The target is a BON domain-containing protein from Motilibacter, possibly a single domain of it: MSNWLTTARGNLVNLEQCVSIYVEQVPSDGAWGLRAEVVAGPANTVLGLGRFADEASARLALDAVRKRVAGLTSAHLDLRDEPSNW

The starting binder is a nanobody, numbered sequentially along its chain: EVQLVESGGGVVQPGGSLRLSCAASGSFDSLYAMAWYRQAPGKQRELVALITDEGSTKSADSVKGRFTISRVNAKDTVYLQMNSLRPEDTALYYCYMEATARGEFYEYWGQGTLVTVSS

Every structure and every change in binding described here is a computed prediction, not a measurement.

## Design 1

The binder mutations E98→F, T100→N and Y108→V, all in CDR3, rank far lower than the starting design. Originally, E98 hydrogen-bonds to the target's S28, T100 grazes its R9 and Y108 rests on its T45. The variant has no reliable predicted pose, so its contacts are unknown. Phenylalanine cannot make the S28 bond, which may be part of the cost.

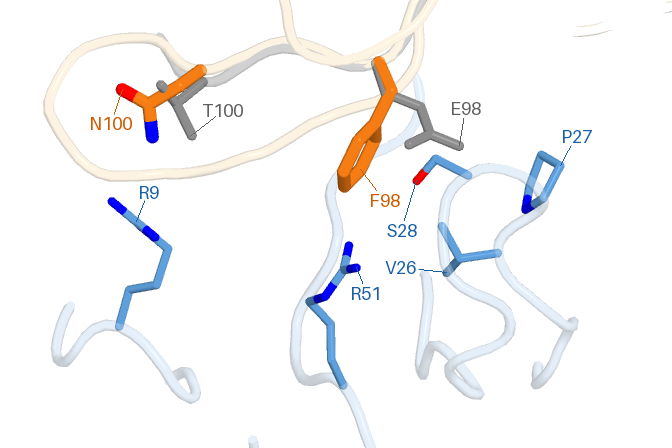
E98→F and T100→N laid onto the earlier pose near the target's R9, P27 and S28, with old side chains gray, new ones orange and target residues blue. These views use one predicted model apiece and draw its polar contacts as dashes; the text follows the consensus of the predictions, so the two can differ.

## Design 2

Y32→F, Y96→F and F105→S are predicted to diminish binding sharply. In the starting binder, Y32 in CDR1 has no lasting contact, Y96 leans on the target's P27, and the backbone of F105 pairs with the target's G48. Serine could keep a backbone bond, but it is much smaller and more polar than phenylalanine. With no dependable pose, the cause stays open.

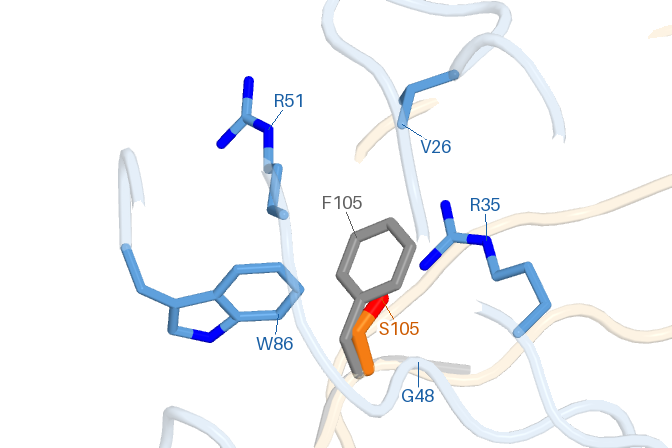
F105→S beside the target's V26, G48 and R51.

## Design 3

With A33→G, F105→I and Y106→R, the design ranks far lower. A33 only brushes the target's S28, whereas Y106 lies across its T45 and L47. Arginine would bring a charge to that largely nonpolar patch, and isoleucine a branched side chain next to the backbone bond with G48. Either could hurt, though the model settles on no clear pose.

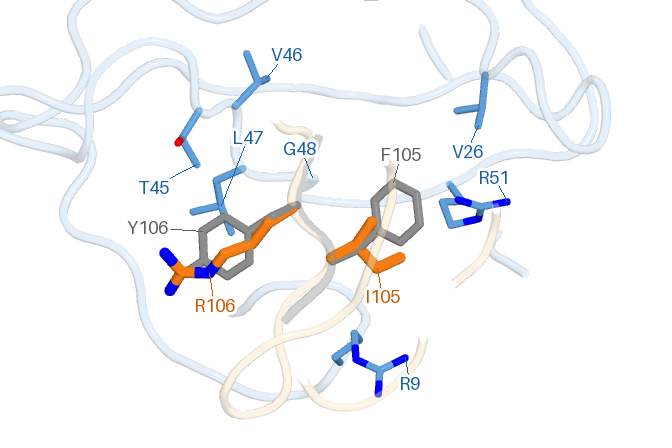
F105→I and Y106→R laid onto the earlier pose near the target's T45, L47 and G48.

## Design 4

Y32→S, R102→N and Y106→K rank lower than the start, and the pose is uncertain. Y32 has no stable contact to lose, and R102 scarcely reaches the target's N11. Suspicion therefore falls on position 106, where a positive charge again replaces the ring over the target's T45 and L47.

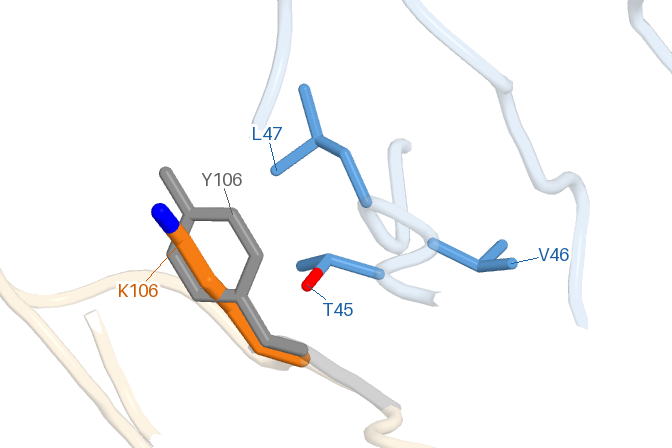
Y106→K laid onto the earlier pose near the target's T45, V46 and L47.

## Design 5

T100→I and E104→D are predicted to boost binding. Where threonine only grazed the target's R9, isoleucine packs against it, plausibly using the hydrocarbon part of the arginine side chain. The shorter D104 keeps the glutamate's hydrogen bonds to the target's T7 and N11, and its packing on those residues and L47. Either mutation could supply the gain, and both carry forward in the new running best.

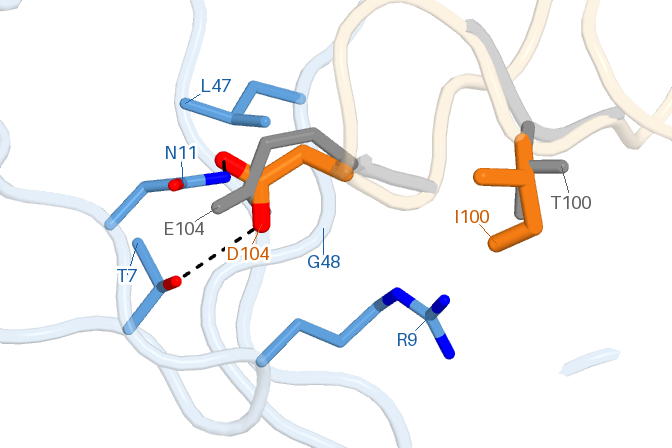
E104→D and T100→I with the target's T7, R9, N11 and L47.

## Design 6

I100→T, D104→E and Y106→F rank lower than the running best. The first two restore the starting residues: position 100 loses its packing on the target's R9, while 104 keeps the same partners. F106 covers the target's T45 and L47 as tyrosine did. The reversions could account for the drop, so this says little about the tyrosine hydroxyl.

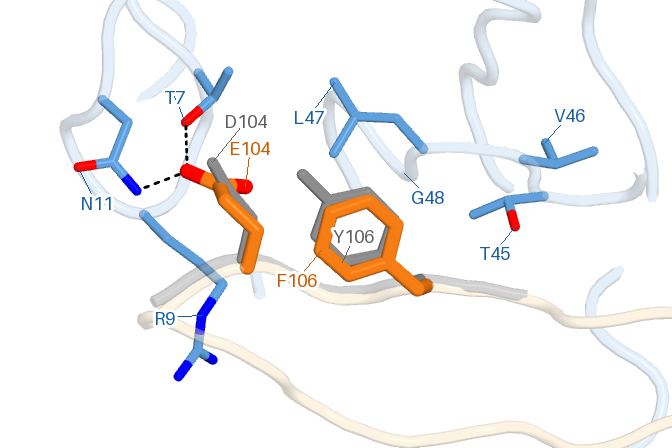
D104→E and Y106→F with the target's T7, N11, T45 and L47.

## Design 7

Predicted binding is greatly diminished by L50→F, E107→L and Y108→I, and no trustworthy pose emerges. L50, in CDR2, sits against the target's P27 and S28, where a ring may be too bulky. E107 forms a salt bridge with the target's R35 and pairs its backbone with V46. Leucine cannot keep that salt bridge, and isoleucine removes the ring resting on the target's T45.

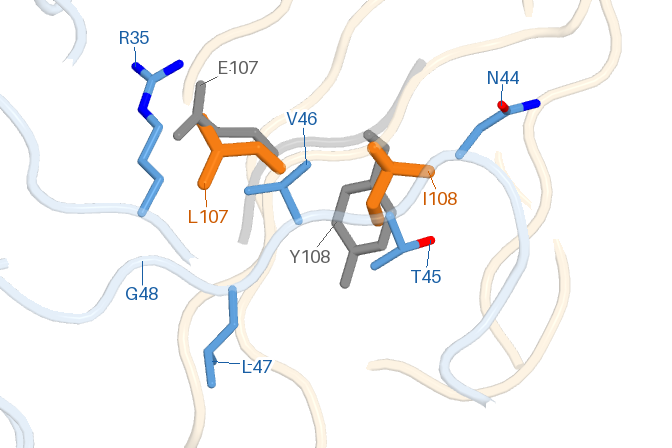
E107→L and Y108→I near the target's R35, T45 and V46.

## Design 8

E98→Q, G103→V and F105→M rank far lower, leaving the pose unresolved. Glutamine could in principle retain the hydrogen bond to the target's S28. G103 and F105 bond through their backbones to the target's R9 and G48, respectively. Valine permits fewer backbone shapes than glycine and might distort this part of CDR3, though its effect is not isolated.

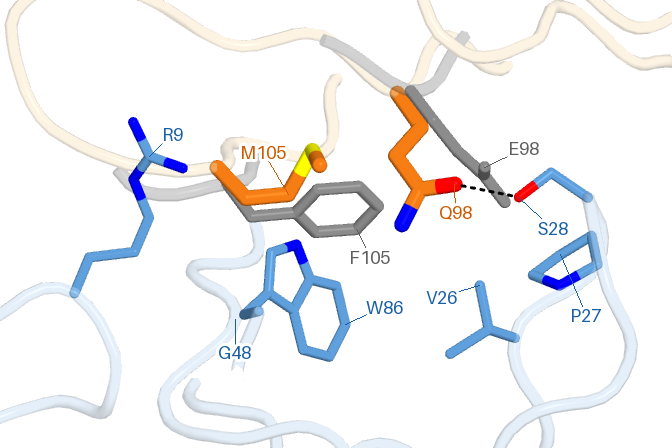
F105→M and E98→Q near the target's R9, S28 and G48.

## Design 9

The combination of E98→S, F105→W and E107→G is predicted to diminish binding heavily. Serine may be too short to reach the target's S28, and tryptophan adds bulk beside its G48. Glycine gives up the salt bridge to the target's R35 and may loosen the backbone pairing with V46. These remain guesses without a credible pose.

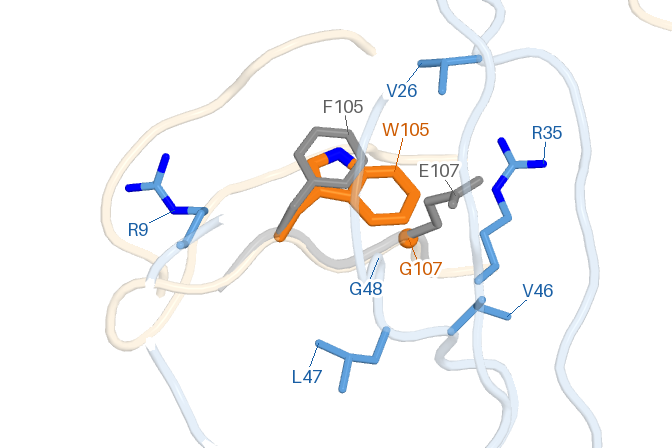
F105→W and E107→G laid onto the earlier pose near the target's R35, V46 and G48.

## Design 10

Y32→E, Y106→W and E107→Y rank higher. Position 32 still has no stable contact. W106 keeps the target's T45 and L47 and also reaches V38 and V46. Y107 loses the salt bridge but lies against the target's V26, R35, V46 and G48, with its backbone bond to V46 intact.

Nearby, the binder's Y96 gains a hydrogen bond to the target's R35, and F105 now packs on R9 and R51. Broader packing seems to outweigh the lost charge pair. All three mutations enter the running best.

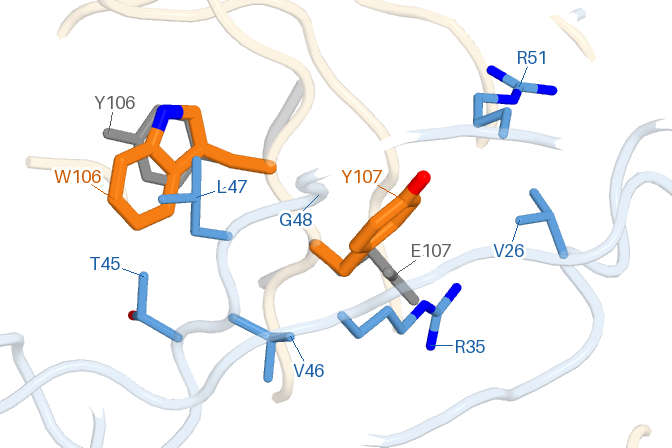
E107→Y and Y106→W against the target's V26, R35, T45, V46 and L47.

## Design 11

Y96→W, E98→Y and Y107→F rank far lower than the new running best. Tryptophan lacks the hydroxyl with which Y96 can bond to the target's R35, and tyrosine is much bulkier than E98 beside its S28. Enlarging both residues may crowd the area around the target's P27, but the pose is too uncertain to tell.

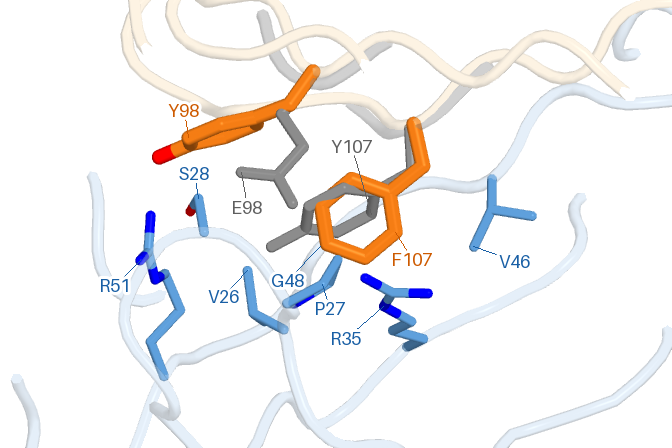
Y107→F and E98→Y laid onto the earlier pose near the target's V26, S28 and R35.

## Design 12

Y96→R, I100→V and Y107→L are predicted to diminish binding greatly. R96 forms a salt bridge with the target's E24, but gives up the contact with P27 and places a positive charge near R35, its former hydrogen-bond partner. L107 retains the target's R35 and V46 while losing V26 and G48. Position 100 only skims R9, before and after.

The binder also loses E98's bond to S28 and F105's packing on R51. The new salt bridge apparently cannot offset all this.

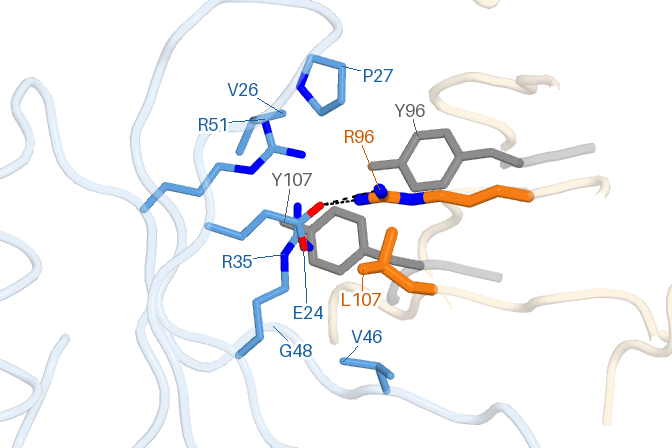
Y107→L and Y96→R with the target's E24, V26, P27 and R35.

## Design 13

L50→R and Y107→F put the design far lower in the ranking. R50 hydrogen-bonds to the backbone of the target's P27 and S28, while the binder's K58 loses its bond to P27 and the binder's own L47 moves against that proline. F107 keeps most of tyrosine's contacts but no longer reaches the target's V26. Either the rearrangement or the missing hydroxyl could be responsible.

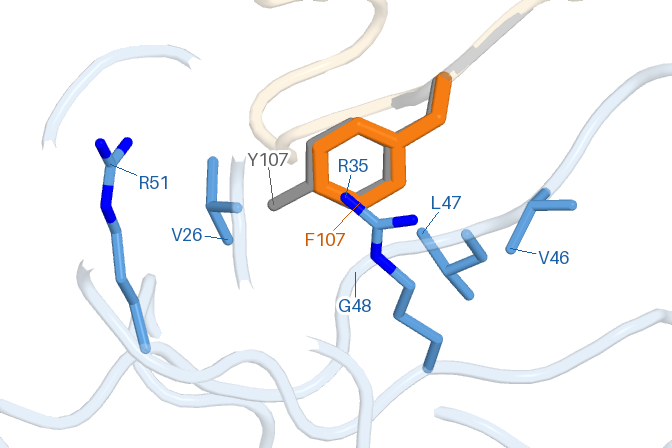
Y107→F beside the target's V26, R35, V46 and G48.

## Design 14

L50→Y, G103→A and F105→L rank far lower. Y50 keeps its packing and adds a hydrogen bond to the target's S28, yet K58 again releases P27 as the binder's L47 meets it. A103 preserves backbone bonds to the target's R9 and N11. L105 holds G48 and R51 but loses R9.

The binder's D104 also stops packing on T7, and Y107 on V26. Such scattered losses suggest a shifted fit.

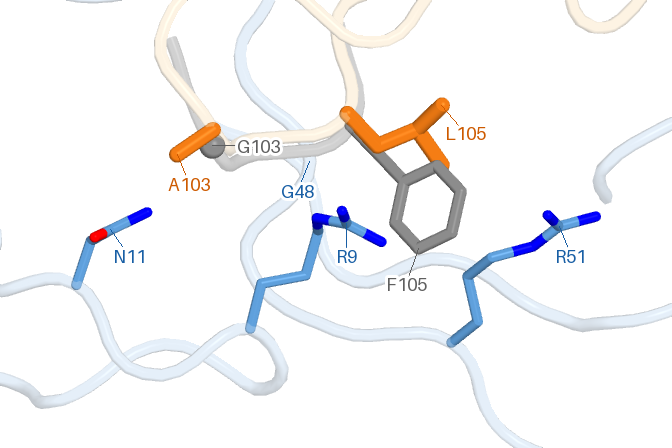
F105→L and G103→A with the target's R9, N11, G48 and R51.

## Design 15

A large drop in predicted binding follows Y107→N and Y108→G. The model cannot place the binder with confidence. Asparagine is too small to span the target's V26, R35, V46 and G48 as tyrosine does, and glycine leaves no side chain on T45. Losing both rings probably undermines this end of CDR3.

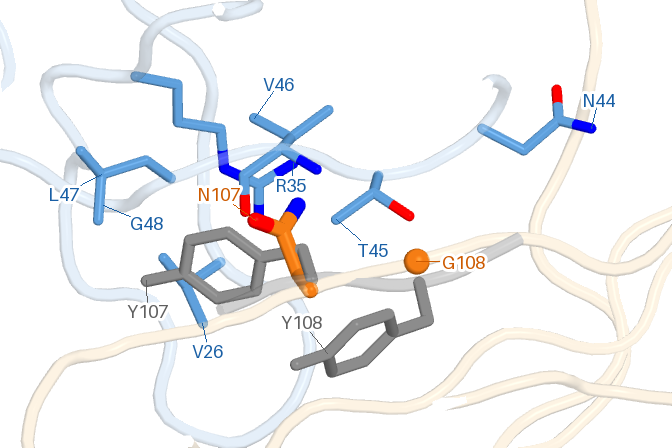
Y107→N and Y108→G laid onto the earlier pose near the target's V26, R35, T45 and V46.

## Design 16

Y96→F, G103→A and Y107→R rank far lower, with no well-defined pose. F96 cannot make tyrosine's hydrogen bond to the target's R35, and R107 would bring a like charge to that same arginine. Alanine at 103 kept its backbone bonds in design 14, so the two mutations near R35 are the likelier causes.

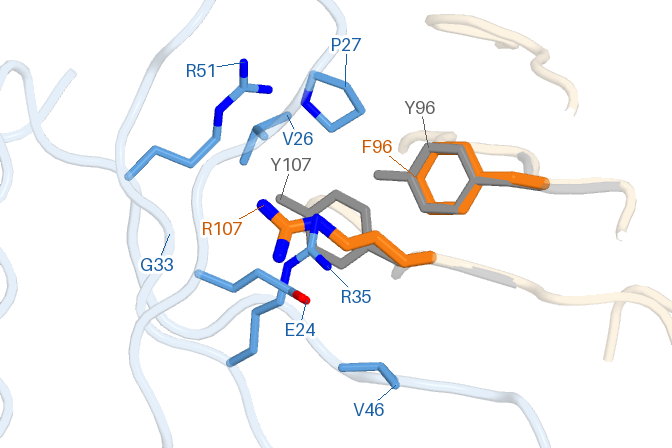
Y107→R and Y96→F laid onto the earlier pose near the target's V26, P27 and R35.

## Design 17

E98→S, G103→K and F105→M are predicted to diminish binding. S98 loses the target's S28, while K103 keeps the backbone bonds to R9 and N11. M105 still pairs with G48 but packs on neither R9 nor R51, and the binder's Y107 slips off V26. The binder gains a salt bridge from E32 to the target's R51 and a contact between its own L47 and P27, seemingly too little to compensate.

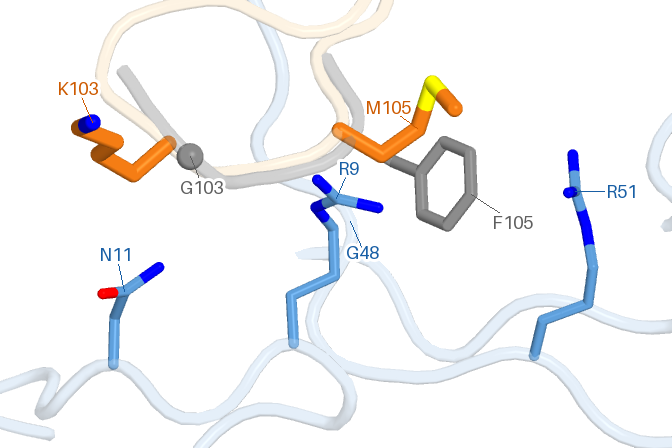
F105→M and G103→K with the target's R9, N11, G48 and R51.

## Design 18

With D53→S, F105→Y and W106→M, the design ranks higher. Position 53, in CDR2, has no lasting contact either way. Y105 keeps the backbone bond to the target's G48 and the packing on R9 and R51, and now packs on G48 too. An aromatic ring with a polar tip plausibly suits these arginine neighbors.

M106 touches only the target's L47, so tryptophan's wider reach appears dispensable. The binder's E98 adds a bond to the backbone of S28. The three mutations share the credit and join the running best.

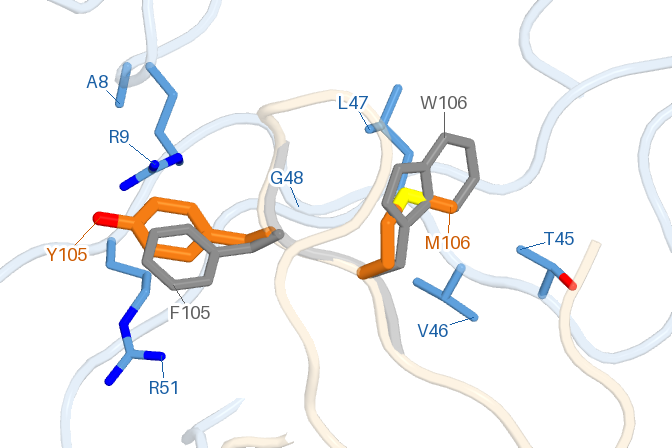
F105→Y and W106→M with the target's R9, L47, G48 and R51.

## Design 19

D104→A, Y105→T and M106→Y rank lower. Alanine forfeits the hydrogen bonds to the target's T7 and N11, merely brushing R9, N11 and L47. T105 holds G48 but loses R9 and R51, while Y106 adds T45 to its contact with L47. Bonds from the binder's E98 to the S28 backbone and from R102's backbone to N11 also disappear. The losses at 104 and 105 probably dominate.

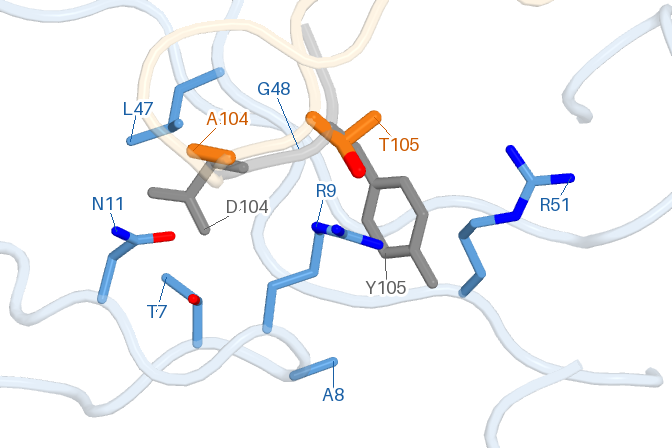
Y105→T and D104→A near the target's T7, R9, N11 and R51.

## What the target wants from a binder

Design 18 is the best overall. It ranks far higher than the start, has a confidently predicted interface, and carries Y32→E, D53→S, T100→I, E104→D, F105→Y, Y106→M and E107→Y.

Its sequence is: EVQLVESGGGVVQPGGSLRLSCAASGSFDSLEAMAWYRQAPGKQRELVALITSEGSTKSADSVKGRFTISRVNAKDTVYLQMNSLRPEDTALYYCYMEAIARGDYMYYWGQGTLVTVSS

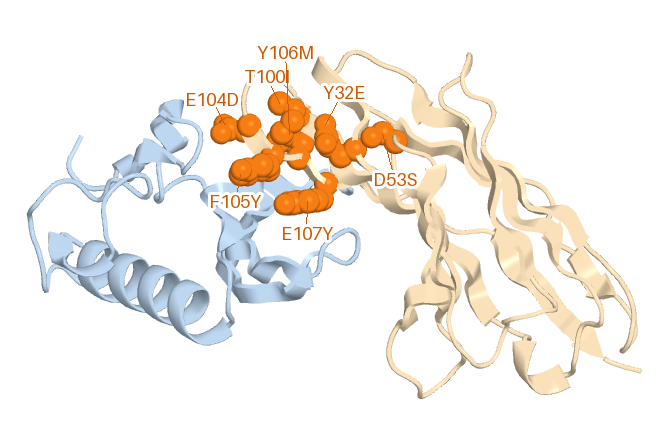
The final complex, with the target pale blue, the binder pale orange and side chains that differ from the start as orange spheres.

The predictions favor a CDR3 laid along the target's strand, with the backbones of binder residues 105, 107 and framework W109 bonded to the target's G48, V46 and N44. Tyrosine is favored at 105, against the target's R9 and R51, and at 107, across V26 and R35. Position 106 accepts aromatic residues or methionine over the target's L47, and Y108 covers T45.

Toward the loop's tip, the predictions favor isoleucine at 100 against the target's R9, glycine at 103, and aspartate at 104 bonding to T7 and N11. Around the target's P27 and S28, they favor keeping the binder's L50, K58, Y96 and E98, with Y96 also bonding to R35.

Designs rank lower when they carry positive charges at 96, 106 or 107, larger residues at 50, or nonaromatic residues at 105. Extra salt bridges and hydrogen bonds do not rescue designs that lose established contacts. Because the mutations come in groups, each preference is an inference rather than an isolated effect.